The binder covers a patch of a BMC domain-containing protein where a helix lies beside beta strands, presenting a mixture of greasy and charged side chains.

The target sequence is MTQEALGLVETRGLVAAIEAADSMVKAADVTLVGSEKIGSGLVTIMVRGDVGAVKAATEVGAQAAGKLGELVAVHVIPRPHGDVEKILPQA

The starting design, a helical minibinder of 89 residues, is SKAEIAEVEREQKVIAERIIEIIAEDYGSEELKEELKALLERQGPQAIYVGARIEISMGSAKAEQLAKAAREFEVLMKRKREAEAEAAQ

Structure prediction before any mutation:
């Protein structure tokens, strides 16, 4: 079983979050795994997938929210690609 | 076929409108309802489906209703992919 990376995009407002999340899942092979609403109208979108897919998705989501002026934060928390503990590819 | 694609898209819009009503009821906000309707017109019914997924993940009190609508939407997504593949041949 592969550990997956986690991508987070935080927006101001639910509609901006939905628009960013839709763009993210269309742009890359990621799964929407969660959302969190912090008071004051902030919403965080969380996606998982391979590190490359998560990076691509969060870039697209950030662009979508940033174009609307509603982007607050972006984070990518990498995980080892695929069977890191079992068959880690050494450079 | 193009006719089947159009029918599926019509059905998806109906489900999206239902999802909008569920979310708007949960928030108690006509303003949010109008914003979601505008999003539906701007980005299509799939964006609203994503909205249902978001609300479910945030623990919405309406999560069961949203999940039912989301599953119905997913069946239509599969039908649309099949119809598009046939049209491309």
């Amino acid at each position: 079983m592969t550990q997956e990376a986690l991508g987070l995009v935080e927006t101001r407002g639910l509609v901006a979050a939905i628009e960013a999340a839709d763009s993210m899942v269309k742009a890359a092979d990621v799964t929407l795994v969660g959302s969190e609403k912090i008071g004051s109208g902030l919403v965080t979108i969380m996606v998982r997938g391979d590190v490359g897919a998560v990076k691509a998705a969060t870039e697209v989501g950030a662009q979508a929210a940033g174009k609307l002026g509603e982007l607050v934060a972006v984070h990518v928390i990498p995980r080892p690609h695929g069977d890191v503990e079992k068959i880690l590819p050494q450079a | 076929s193009k006719a089947e694609i159009a029918e599926v898209e019509r059905e998806q819009k109906v489900i999206a409108e239902r999802i909008i009503e569920i979310i708007a009821e949960d928030y108690g906000s006509e303003e949010l309802k109008e914003e979601l309707k505008a999003l539906l017109e701007r980005q299509g019914p799939q964006a609203i489906y994503v909205g249902a997924r978001i609300e479910i993940s945030m623990g919405s009190a309406k999560a069961e209703q949203l999940a039912k609508a989301a599953r119905e939407f997913e069946v239509l997504m599969k039908r649309k992919r099949e119809a598009e593949a046939e049209a491309a041949q």

The target's helix supplies nonpolar L14, V15 and I18, acidic E19 and D22, and basic K26, while the nearest strand runs from L32 to K37. Every structure and effect here comes from prediction, and no binding has been measured. Each design is made from, and compared with, the best so far, called the template. Substitutions always refer to the binder.

What would you expect if E35K/R42P/M58L were applied to the binder? Expect much weaker predicted binding. In the template, E35 touches target V15, R42 forms a salt bridge with target E19, and M58 lies along the strand. The variant cannot be reliably placed. Proline removes the charge and may distort the second helix, but the blame cannot be separated.

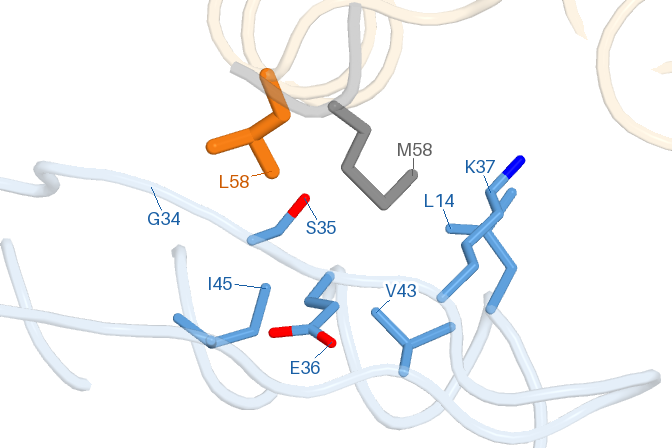
M58L near target S35, E36 and K37, with the old side chain gray, the new one orange and target residues blue. Here and below, any dashes link polar atoms that lie close in one sampled model; the text goes by what most predictions agree on, which may be fewer bonds.

If we swap in A47E/E55D/S57M, does the binder hold on any differently? Yes, its predicted hold loosens. Replacing A47 puts a negative charge beside target E19 and D22, a plausible repulsion, and binder Q43 loses its contacts with both. D55 gives up a faint touch on target L14, while M57 trades hydrogen bonds to target S35 for packing along the strand.

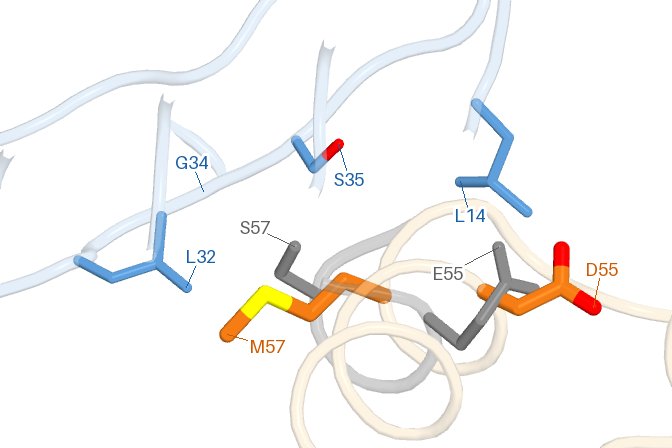
S57M and E55D with target L14, L32, G34 and S35.

Would G51F strengthen the grip? No, the modelled grip is far weaker. G51, in the binder's third helix, just grazes target I18, and with phenylalanine there no dependable complex emerges. Having no side chain probably lets this helix approach more closely than a ring allows.

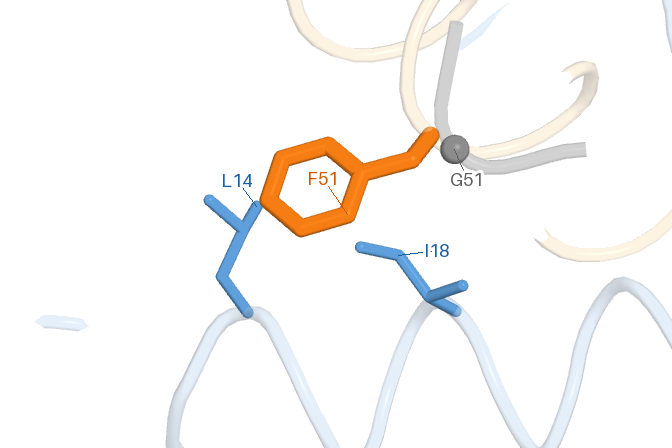
G51F beside target L14 and I18.

Is Y27E/G51Y tolerated without loss of affinity? No, predicted affinity falls sharply, and the binder's position becomes uncertain. Another ring at 51 may crowd target I18, while glutamate is a poor substitute for the Y27 ring resting on greasy target L14. Either could be responsible.

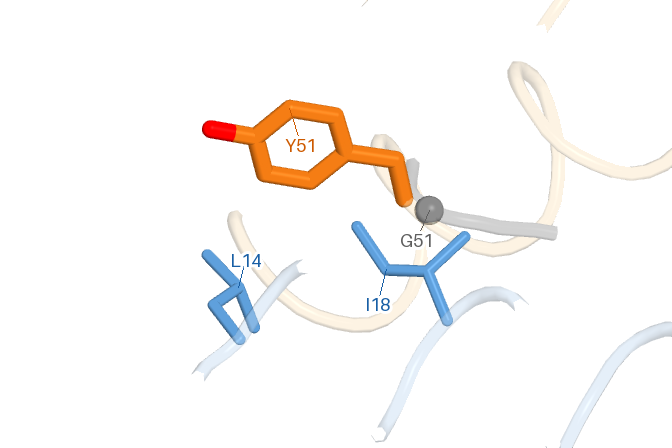
G51Y beside target L14 and I18.

Is binding enhanced by A47S? No, it is predicted to diminish. Alanine rests against target D22, and serine hydrogen-bonds to it. However, binder Q43 shifts its own hydrogen bond from D22 to target E19, and binder V50 leaves target A21. The new bond seems not to repay the disturbance.

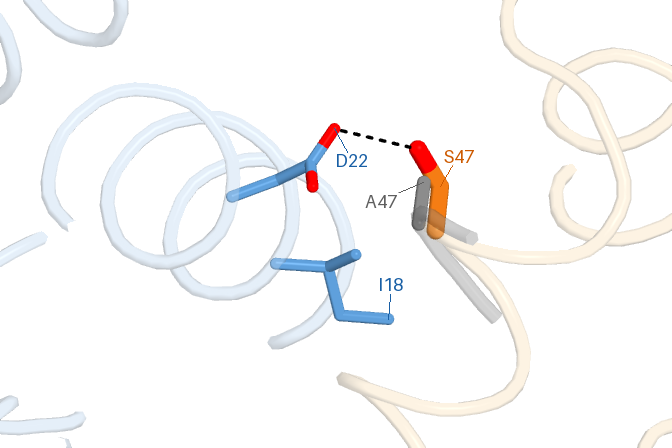
A47S with target I18 and D22.

What would you expect from L32N/L39A/R42K? Expect a large drop in computed binding, with no settled arrangement. Binder L32 covers target L14, and L39 covers target I18 and E19, so the substitutions likely strip away useful nonpolar surface. Lysine keeps the charge with which R42 pairs with E19, but its own effect is unknown.

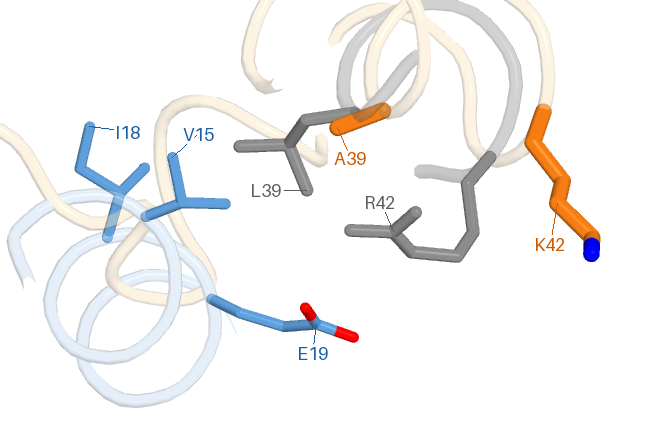
L39A and R42K, laid onto the template's pose, near target V15, I18 and E19.

With A47N/G51F, does the hold change? Yes, the predicted hold is much poorer, and the binder finds no convincing position. Asparagine replaces the small contact with target D22, but G51F is already very damaging alone, so we learn little about N47.

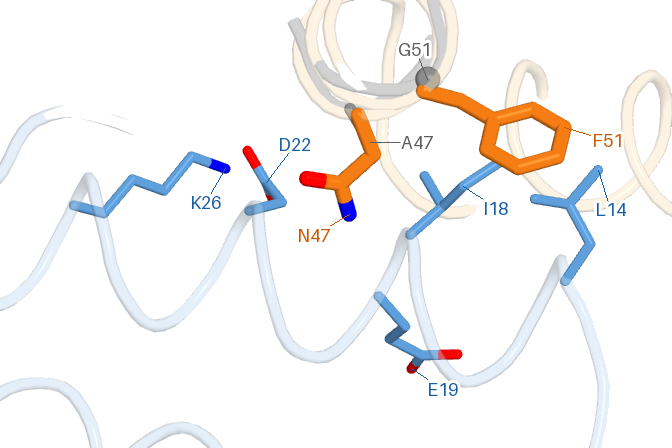
A47N and G51F, laid onto the template's pose, near target L14, I18 and D22.

Would Q43R strengthen the grip? Yes, it strengthens predicted binding. Glutamine, in the binder's second helix, leans on target E19 and hydrogen-bonds to target D22. Arginine keeps the packing, forms salt bridges with both acids and hydrogen-bonds to target S23. Its long, positive side chain appears to suit this acidic patch despite the nearby target K26. This design becomes the template.

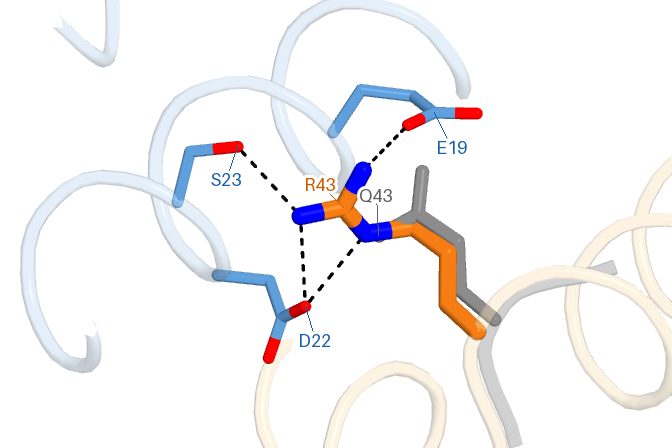
Q43R with target E19, D22 and S23.

Is A47R tolerated without loss of affinity? No, much of the predicted affinity is lost. Where alanine simply touches target D22, arginine bridges to E19 and D22, reaches I18 and approaches the positive K26. Meanwhile, binder R43 loses its bonds to D22 and S23. As with glutamate and serine, changing 47 seems to unsettle position 43, here perhaps through competition for the same acids.

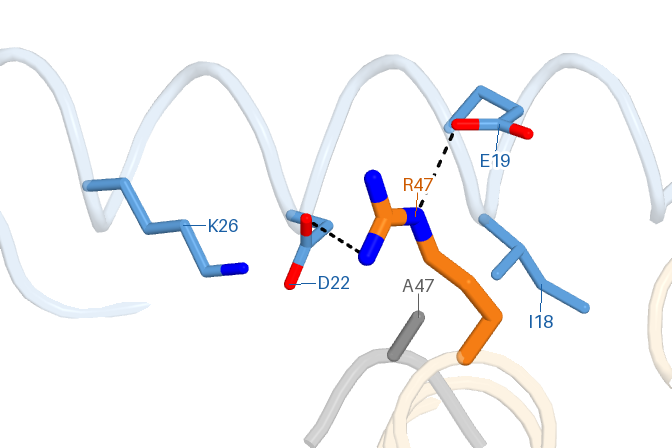
A47R among target I18, E19, D22 and K26.

Is binding enhanced by M58E? No, computed binding is diminished. Methionine lies across target S35, E36 and K37. Glutamate gains a salt bridge to K37 but loses the E36 contact, and binder V50 slips off target A21 as binder I54 gains packing. An exposed salt bridge may not repay the cost of partly burying a charge.

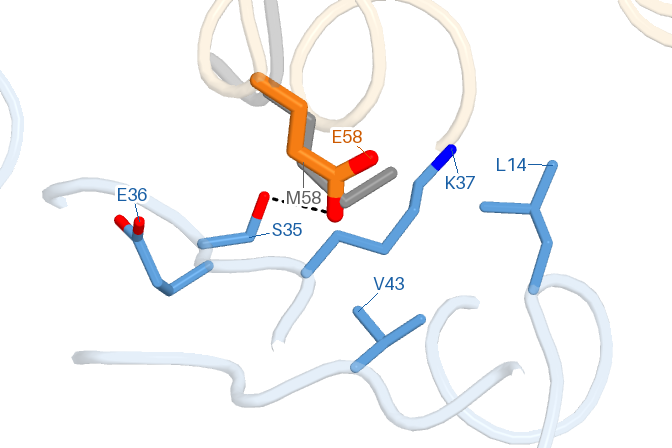
M58E with target S35, E36 and K37.

What would you expect from E35P/R42E/M58W? Expect far weaker predicted binding, with no trustworthy complex to inspect. Proline could disrupt the helix where it meets target V15, E42 would repel its former partner, target E19, and tryptophan may be too bulky against the strand. Their shares are unknown.

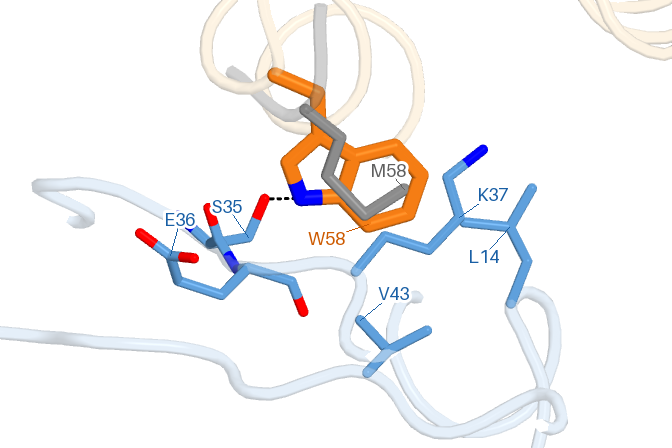
M58W near target S35, E36, K37 and V43.

If we swap in L39W/R43W/G51K, does the binder hold on differently? Yes, the modelled hold deteriorates badly, and its placement is unresolved. The salt bridges from R43 to target E19 and D22 are no longer possible, and positions 39 and 51 both add bulk near target I18, which may have no room for it.

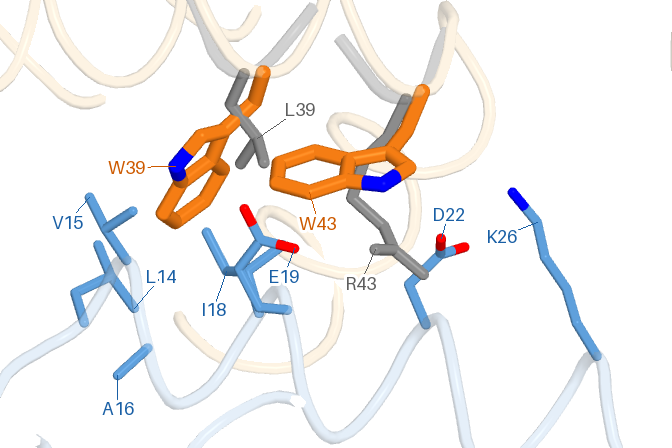
R43W and L39W, laid onto the template's pose, near target I18, E19 and D22.

Would A47Y/V50Y/R53F strengthen the grip? No, the predicted grip weakens greatly, leaving no clear binding position. Rings replace the compact A47 and V50 over target A21 and D22, probably crowding them. Phenylalanine also cannot make the side-chain hydrogen bond from R53 to the backbone of target L32.

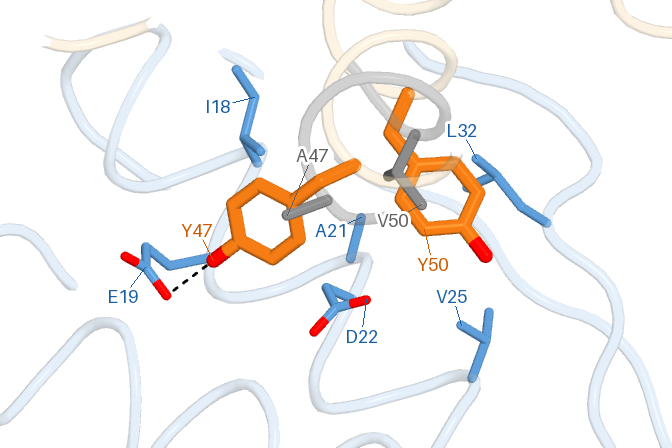
V50Y and A47Y near target A21, D22 and V25.

Is Q46M tolerated without loss of affinity? No, some predicted affinity is lost. Glutamine only brushes target D22 and K26, and methionine makes no lasting contact. Binder V50 and R53 lose packing while I54 gains some, so the contacts offer no clear explanation.

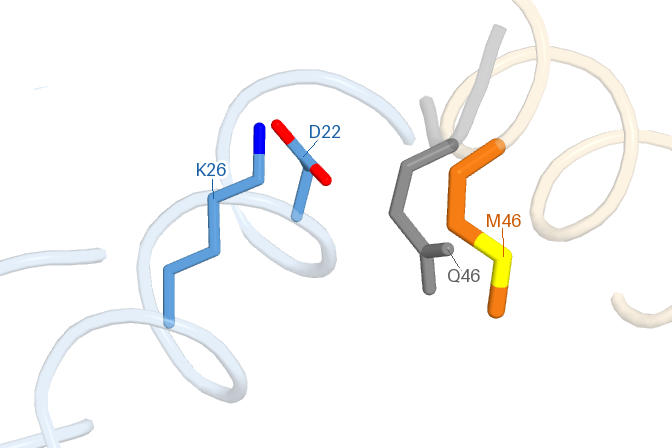
Q46M near target D22 and K26.

Is binding enhanced by R42H/A47H/S57Q? No, predicted binding is greatly diminished, and no stable placement appears. Histidine, mostly uncharged, is unlikely to replace the R42 salt bridge to target E19, and it enlarges position 47 beside target D22. Glutamine may also upset the serine's hydrogen bonds to target S35.

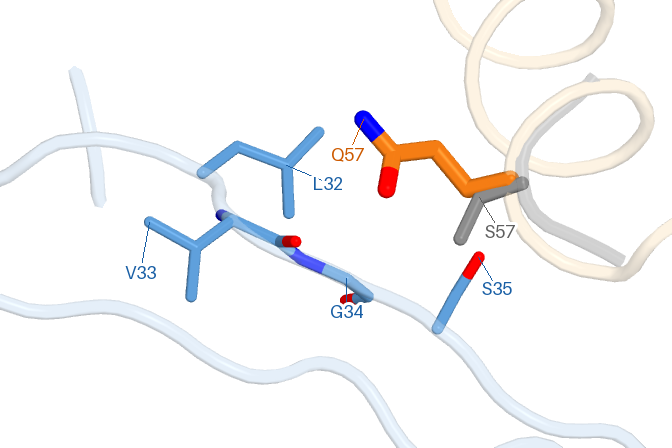
S57Q along target L32, V33, G34 and S35.

What would you expect from K13R/V50I? Expect stronger predicted binding. Binder position 13 makes no lasting target contact with either residue, and isoleucine sits against target A21 and D22 just as valine does. A little more nonpolar bulk may fit better, but the contacts do not explain the gain, and neither substitution is tested alone. Both enter the template.

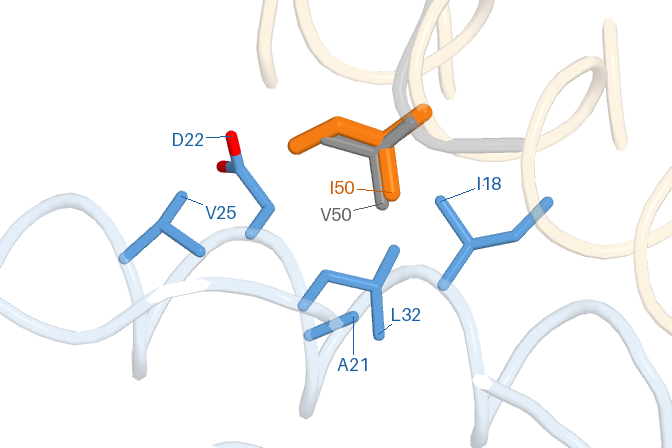
V50I near target I18, A21, D22 and V25.

If we swap in R53L/S57M/M58Q, does the binder hold on differently? Yes, it is predicted to hold on better. L53 loses the arginine's hydrogen bond and only skims target L32. M57 gives up serine's bonds to target S35 and stretches over target L32, V33 and G34. Q58 keeps contact with target S35 through K37 and hydrogen-bonds to S35, though it leaves target V43, and binder I54 loses a backbone bond to S35. Glutamine may take over serine's polar role while methionine covers nonpolar surface, which could explain why S57M fares better here than in its earlier company. The credit belongs to the set, and all three are kept.

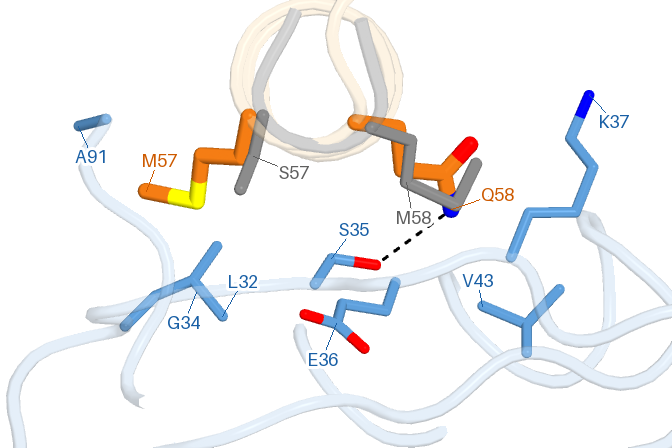
M58Q and S57M along target L32, G34, S35, E36 and K37.

This design is the best overall. It carries K13R/Q43R/V50I/R53L/S57M/M58Q and is predicted to bind far better than the start, with a confidently modelled interface.

Its sequence is SKAEIAEVEREQRVIAERIIEIIAEDYGSEELKEELKALLERRGPQAIYIGALIEIMQGSAKAEQLAKAAREFEVLMKRKREAEAEAAQ

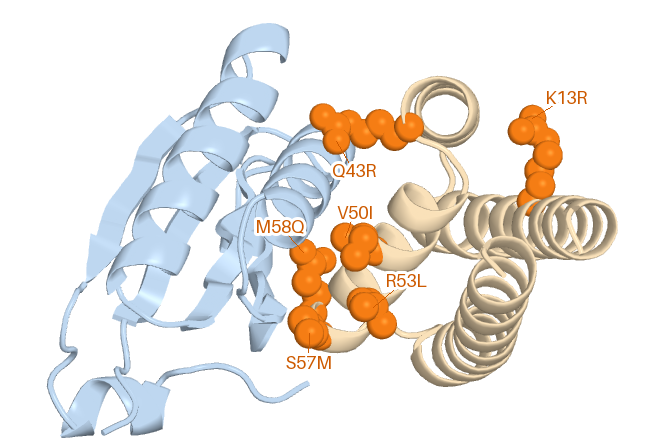
The final complex, with the target pale blue, the binder pale orange and side chains that differ from the start as orange spheres.

For this target, the predictions favor positive side chains facing the acids on its helix: binder R42 pairs with E19, and R43 reaches E19, D22 and S23. The greasy patch of target L14, I18 and I45 is covered by binder Y27, L39 and I54, with E55 also resting on L14 and Y27 hydrogen-bonding to target K37. Along the strand, the favored combination has nonpolar methionine at binder 57 and neutral, hydrogen-bonding glutamine at 58, alongside leucine at 53.

The predictions also favor keeping binder G51 and A47 small, Q46 unchanged and position 50 aliphatic. They discourage rings at 51, a charge at 47 and glutamate at 58 and, less certainly because these come in groups, helix prolines and smaller replacements for the leucines at 32 and 39. A new hydrogen bond or salt bridge is no guarantee of better predicted binding, especially when it displaces a neighbor's contacts.